Editing a minibinder against a rhodanese domain-containing protein

Target: MDNYIRSLDMKAIVSAKVEADSFIEMYNKGEAILLDVRYGFEHKVWGLPFTCNIPLNELPDRLGELPNDKIIVCACPESCRSNIAKQYLSLKGFNAKILTCGMLTLMERLKGGKAKDLHLEA

Starting binder: SDEEEREEVRSMFNDWADLLQNAINKRDITLEEFEILASFMYEEADEYEKNPELREDVEKFRKRLEELKKKVEAQQ

All structures and outcomes here are computed predictions, and none has been tested by experiment.

Is the binder edit Glu33→Val bad news for binding? Yes, predicted binding suffers badly. Glu33, in the binder's second helix, packs against target Leu91 and forms a salt bridge with target Lys92. Valine keeps the packing but has no charge to offer the lysine, a likely part of the cost. The starting design remains the current lead.

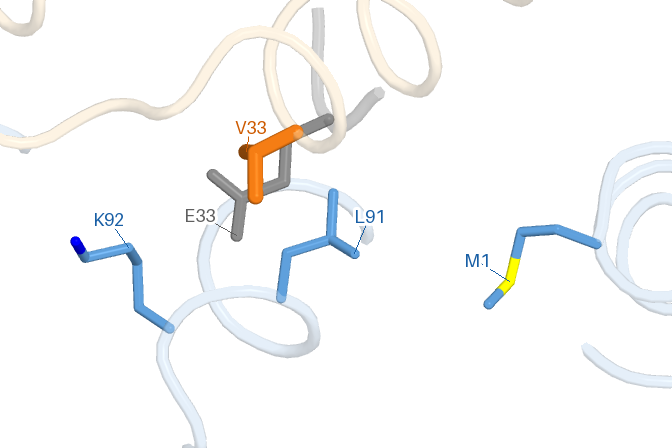
Glu33→Val near target Leu91 and Lys92, with the old side chain gray, the new one orange and target residues blue. Each close-up shows one of several predicted models, with close polar atoms joined by dashes; some don't hold up in repeat predictions, and the text doesn't count them.

Is there any binding benefit from Glu8→Lys? None; it is a predicted liability. Glu8, in the binder's first helix, lies near the like-charged target Glu78. Reversing the charge might seem helpful, but lysine hardly reaches that glutamate, and the contacts do not explain the decline.

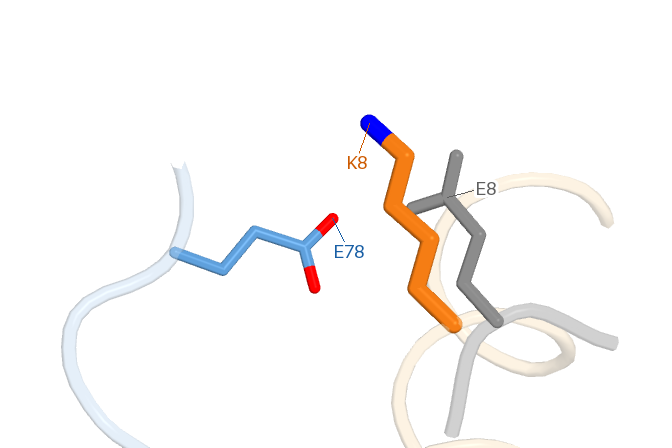
Glu8→Lys beside target Glu78.

Does Ala23→Leu weaken or strengthen the association with the target? Neither, in the model, so it is set aside. Leucine keeps alanine's contact with target Pro60 and reaches Tyr88 too. However, binder Leu19 loses Tyr88, and polar contacts come and go elsewhere, so gains and losses may cancel.

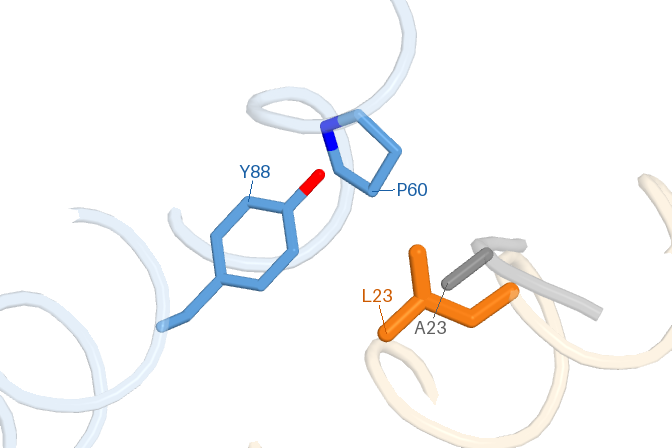
Ala23→Leu with target Pro60 and Tyr88.

Would you say Glu33→Lys pushes affinity up or down? Down, by prediction. Lysine still lies against target Leu91, but the salt bridge disappears and a positive charge now sits near target Lys92. As with valine, the missing acid is a plausible cause.

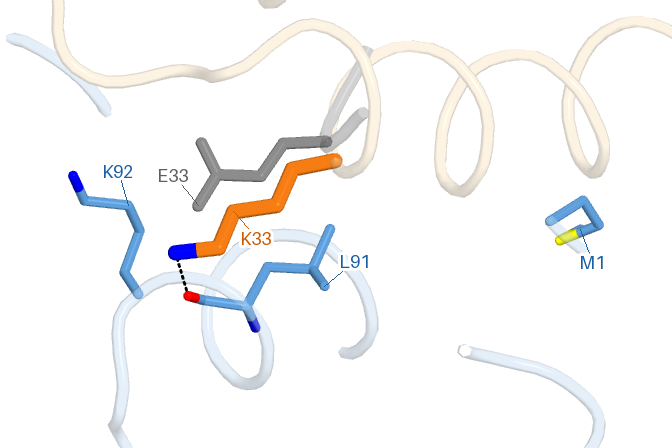
Glu33→Lys near target Leu91 and Lys92.

Should Lys26→Tyr go into an affinity-maturation round? No, it is expected to undermine binding. Both side chains touch target Pro60 and Asp61, but tyrosine gives up a positive charge that probably suits the aspartate. Binder Asp15 and Asp18 also lose packing against target Tyr39 and Asn57, respectively.

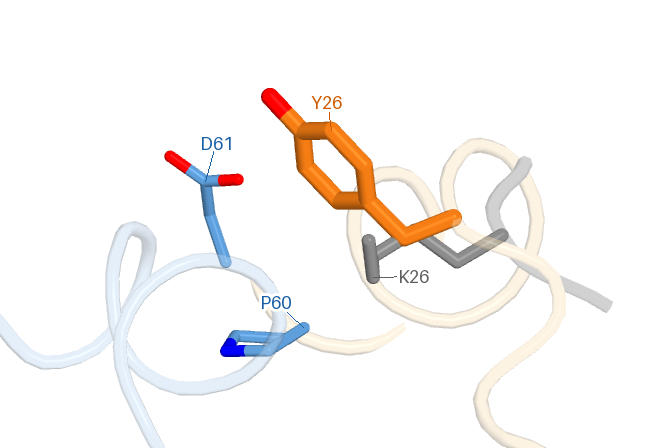
Lys26→Tyr with target Pro60 and Asp61.

Does Leu19→Thr spell trouble for binding? Yes, the predicted loss is large. Binder Leu19 rests on target Pro60 and Tyr88, a hydrophobic patch that the shorter, more polar threonine probably covers poorly. The mutant cannot be placed reliably on the target, so its own contacts are unknown.

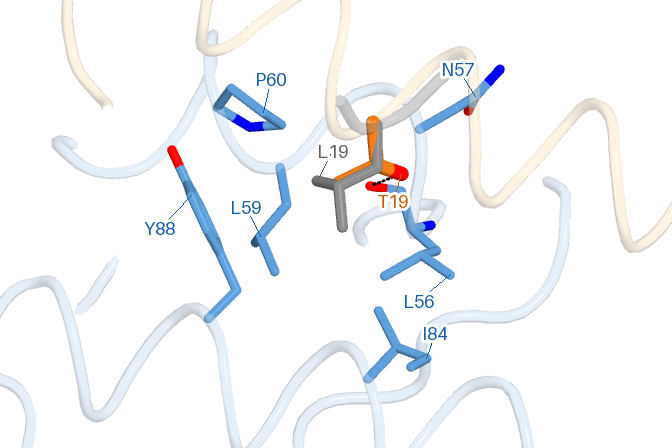
Leu19→Thr near target Leu56, Pro60 and Tyr88.

Does binding gain anything from Glu33→Gly? No, the model makes it a liability. Glycine loses the salt bridge to target Lys92 and only grazes Leu91. Valine, lysine and glycine all remove the acid, suggesting that it matters in this design, though that does not explain why valine fares worst.

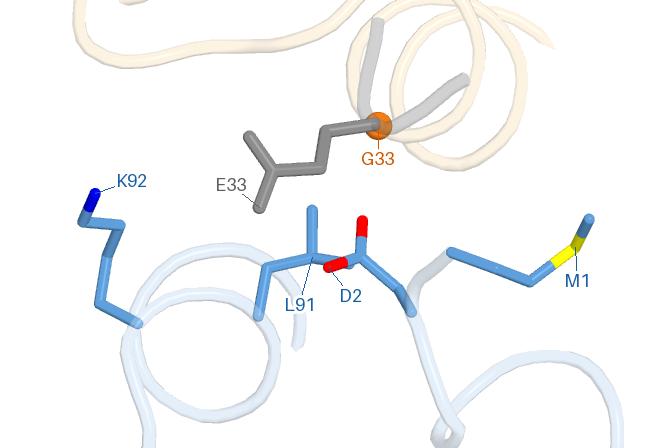
Glu33→Gly near target Leu91 and Lys92.

Does Trp16→Glu loosen or tighten the complex? It is predicted to tighten it greatly, and this mutant becomes the current lead. Tryptophan packs against target Cys80 and Ile84, while glutamate keeps only Ile84. Next door, binder Asp15 trades its hydrogen bond to target Tyr39 for bonds to the backbone and side chain of Asn57, and gains packing on Leu56. Removing the bulky ring may let the first helix settle better.

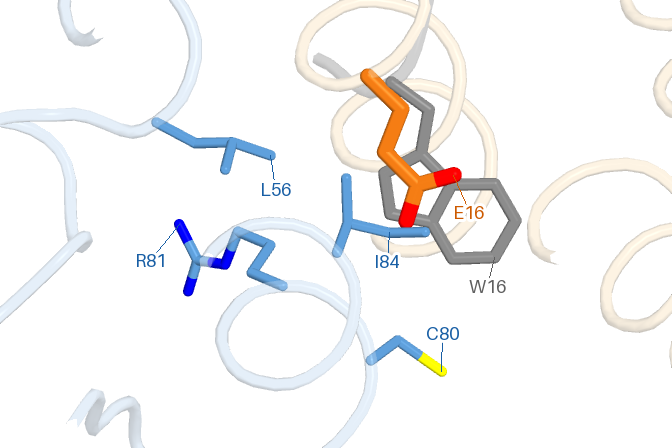
Trp16→Glu among target Leu56, Cys80, Arg81 and Ile84.

Which way would you expect Met12→Arg + Asp28→Pro + Glu33→Tyr to move affinity? Sharply down, the prediction says, with no dependable bound arrangement. In the current lead, Met12 touches target Cys80, while Glu33 and the loop residue Asp28 form salt bridges with target Lys92. Losing both acids could hurt, but the edits cannot be judged separately.

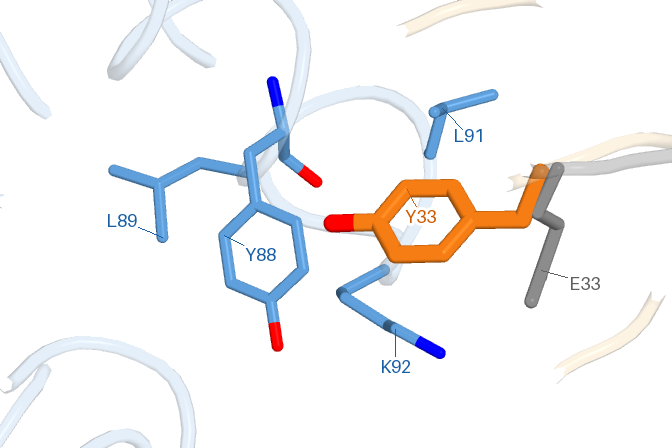
Glu33→Tyr near target Leu91 and Lys92, with the mutant overlaid on the earlier design's pose.

Is Asp15→Glu + Glu16→Lys + Glu44→Gln worth including in affinity maturation? No, predicted binding falls steeply, and the binder's placement becomes uncertain. The edits alter the binder residue that hydrogen-bonds to target Asn57, reverse a charge beside target Ile84, and neutralize an acid against target Cys80 and Ile84. Any of them could contribute.

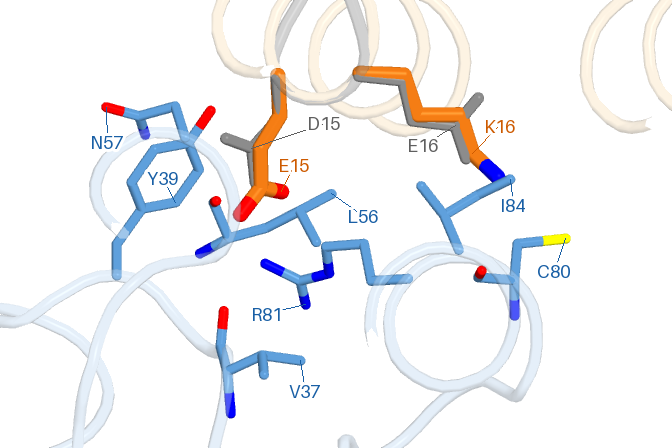
Asp15→Glu + Glu16→Lys near target Asn57, Arg81 and Ile84, overlaid on the earlier design's pose.

Honestly, is Leu37→Phe bad for binding? Yes, very bad in the model, which finds no convincing way to seat the mutant. Leu37, in the binder's second helix, fits against target Gln87 and Tyr88. Phenylalanine is also hydrophobic, but its broad, rigid ring may be a poor shape for that space.

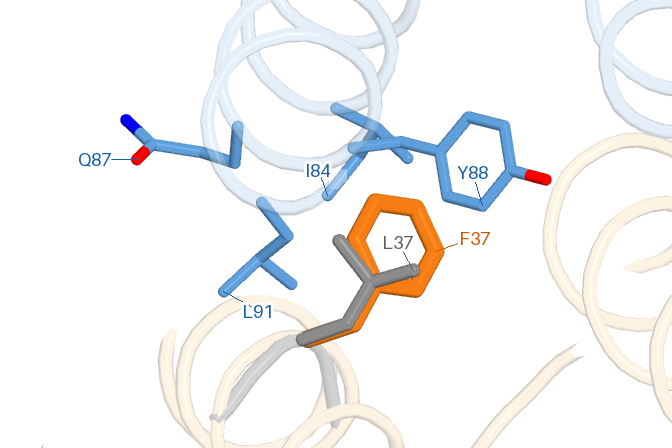
Leu37→Phe near target Gln87, Tyr88 and Leu91, overlaid on the earlier design's pose.

Any binding benefit from Ser11→Leu? Yes, a predicted benefit, and the edit joins Trp16→Glu in the current lead. Serine only brushes target Tyr39. Leucine packs against both Tyr39 and Phe41, and its backbone hydrogen-bonds to Tyr39. Covering those aromatic rings probably helps, as may a new salt bridge between binder Asp15 and target Arg81.

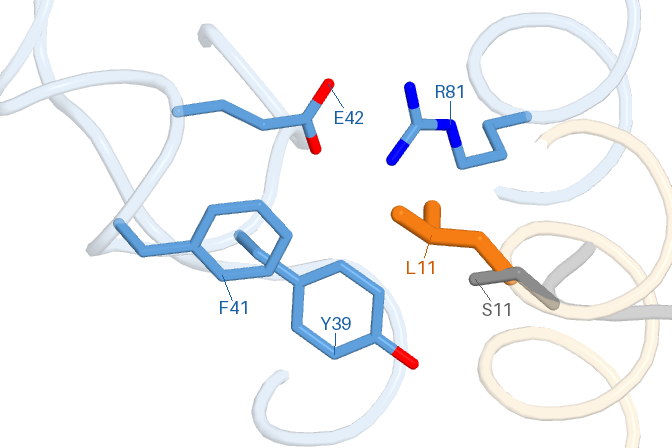
Ser11→Leu with target Tyr39 and Phe41.

Does Lys26→Tyr + Phe40→Ser + Glu44→Tyr weaken or strengthen the association? It weakens it greatly in the prediction, leaving no trustworthy model of the complex. In the current lead, Lys26 forms a salt bridge with target Asp61, Phe40 lies on target Gln87, and Glu44 touches target Cys80. Lys26→Tyr was unfavorable alone earlier, but its share here is unknown.

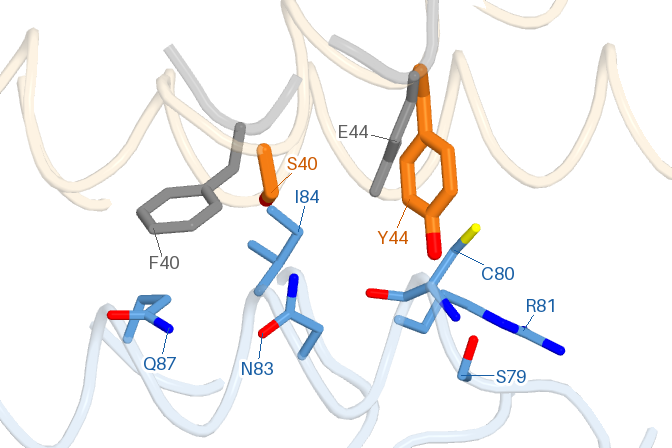
Phe40→Ser + Glu44→Tyr near target Cys80 and Gln87, overlaid on the earlier design's pose.

In your opinion, does Asp28→Glu + Phe40→Val + Met41→Val raise or lower affinity? It lowers predicted affinity a great deal. Binder residue 28 keeps its backbone hydrogen bond to target Lys92, residue 41 still touches target Ile84, and Val40 adds target Met10, Asn83 and Ile84 to its Gln87 contact. Yet binder Leu11 loses target Phe41, and binder Asp15 loses hydrogen bonds to target Tyr39 and Asn57. The second helix may be gaining contact at the expense of the first.

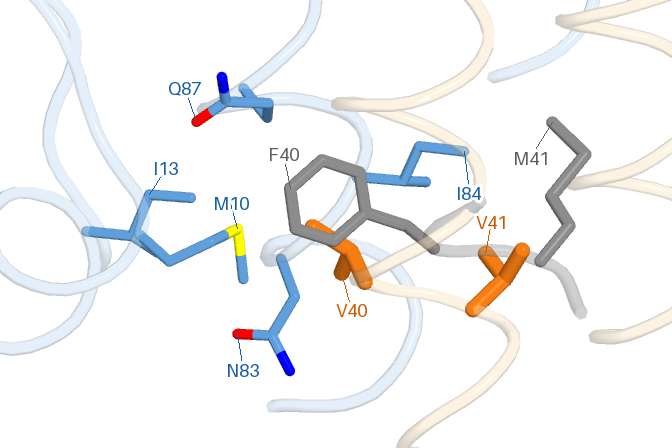
Phe40→Val + Met41→Val near target Met10, Asn83, Ile84 and Gln87.

Should Asp15→Glu by itself go forward for affinity maturation? No, it is predicted to undermine binding. Glutamate keeps the charge and hydrogen-bonds to the backbone of target Leu56 and Asn57. However, it loses aspartate's salt bridge with target Arg81 and its hydrogen bonds to Tyr39 and the Asn57 side chain. This polar site seems sensitive to exactly where the acid sits.

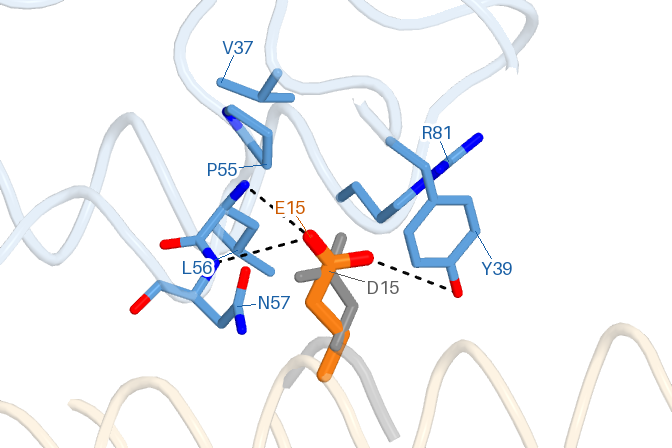
Asp15→Glu among target Tyr39, Leu56, Asn57 and Arg81.

Is Glu35→Asp bad news for binding? No, the predicted news is neutral, and the current lead stands. Neither side chain at this second-helix position makes lasting contact with the target, so shortening the acid probably changes little at the interface.

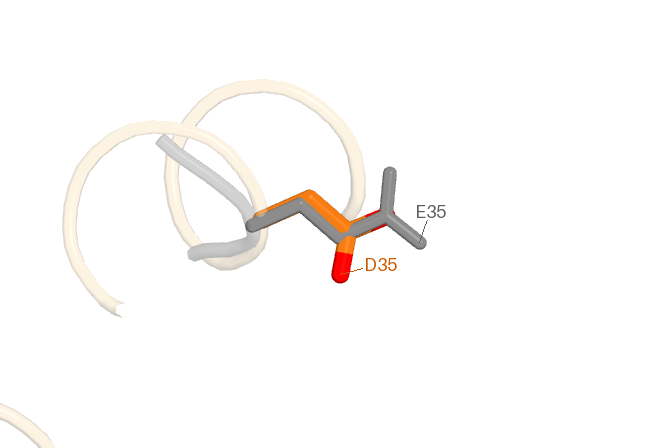
Glu35→Asp, with no target residue close enough to draw.

Does Asp15→Gln + Ala23→Leu + Asp57→Glu bring any binding benefit? Yes, by prediction, and all three edits enter the current lead. Gln15 hydrogen-bonds to target Asn57, Arg81 and the backbone of Val37. Its amide can both donate and accept hydrogen bonds, which may suit this site better than the equally long glutamate. Leu23 adds contact with target Tyr88, while binder residue 57, in the third helix, stays off the interface. Binder Glu33 loses its salt bridge to target Lys92, so that pairing looks dispensable here. Ala23→Leu was neutral earlier, but no single edit can claim the gain.

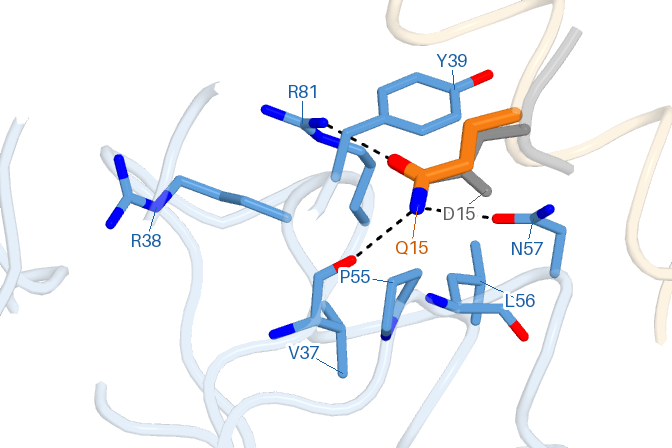
Asp15→Gln among target Val37, Tyr39, Asn57 and Arg81.

On this background, does Leu37→Phe weaken or strengthen the association? It weakens it, according to the model. Phenylalanine touches the same target residues as leucine, namely Gln87, Tyr88 and Leu91, but binder Leu19 loses its contact with Tyr88. The larger ring may disturb the neighboring packing, which would also fit its earlier result.

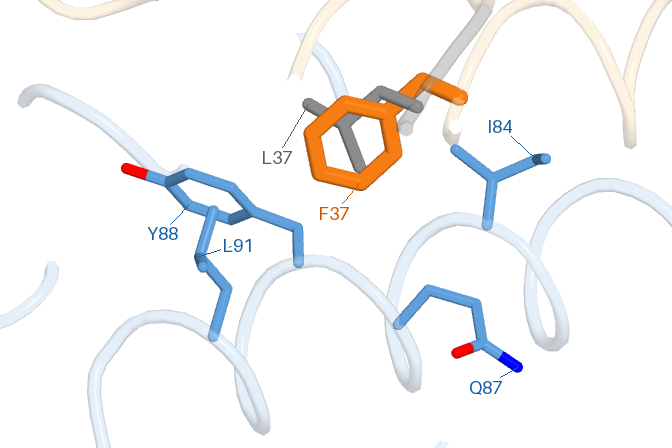
Leu37→Phe with target Gln87, Tyr88 and Leu91.

Do you think Asn22→Lys + Glu33→Leu + Leu37→Asn sends affinity up or down? Far down, in the prediction. Lys22 gains a salt bridge with target Asp61 but loses asparagine's hydrogen bond to the backbone of target Asn57. Leu33 packs on target Leu91, while the polar Asn37 abandons Tyr88 and Leu91 and only skims Ile84 and Gln87. Lost hydrophobic packing is a plausible cause, though the edits are not separated.

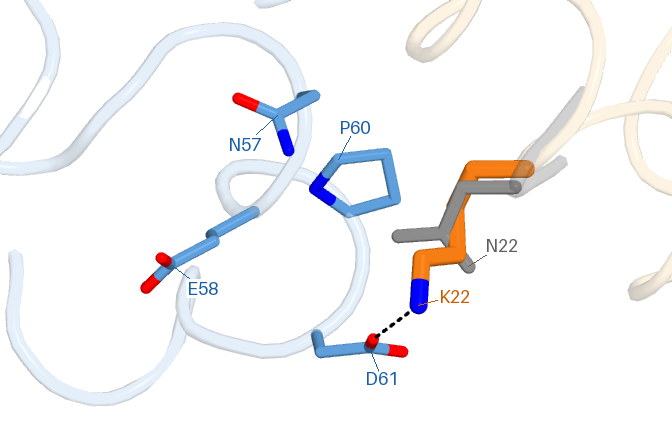
Asn22→Lys near target Asn57, Pro60 and Asp61.

The best design overall carries Ser11→Leu + Asp15→Gln + Trp16→Glu + Ala23→Leu + Asp57→Glu. It is predicted to bind far better than the starting binder, with a confidently modelled interface.

Final binder: SDEEEREEVRLMFNQEADLLQNLINKRDITLEEFEILASFMYEEADEYEKNPELREEVEKFRKRLEELKKKVEAQQ

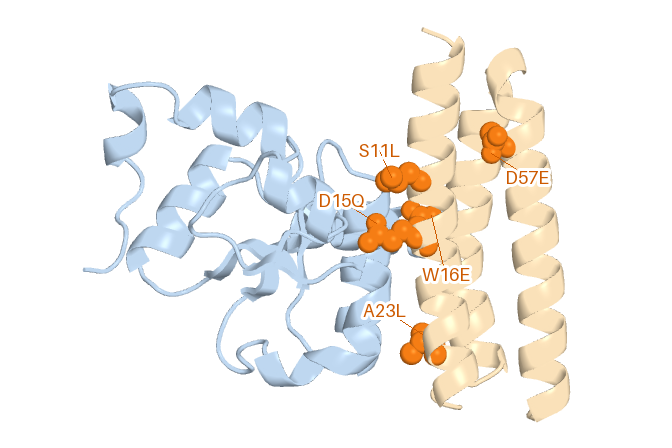
The final complex, with the target pale blue, the binder pale orange and side chains that differ from the start as orange spheres.

For this target, the predictions favor leucines on its hydrophobic patches: binder position 11 against Tyr39 and Phe41, position 19 against Leu56, Pro60 and Tyr88, and position 37 against Gln87, Tyr88 and Leu91. Position 23 accepts alanine or leucine. Binder Met12, Phe40 and Met41 add packing around target Cys80, Gln87 and Ile84, though none was tested alone.

Among the polar positions, the models prefer glutamate to tryptophan at binder position 16, and a well-placed hydrogen-bonding side chain at 15 for target Asn57 and Arg81, glutamine in the best design. That design also uses Asn22 and Lys26 to engage target Asp61, and Asp28 to pair with target Lys92. Keeping binder Glu33 is the cautious choice, even though its salt bridge does not persist.

The predictions argue against threonine at binder position 19, phenylalanine at 37, glutamate at 15, tyrosine at 26, lysine at 8, and valine, lysine or glycine at 33. They also discourage adding contacts along the second helix if the first loses its hold around target Tyr39, Phe41 and Asn57.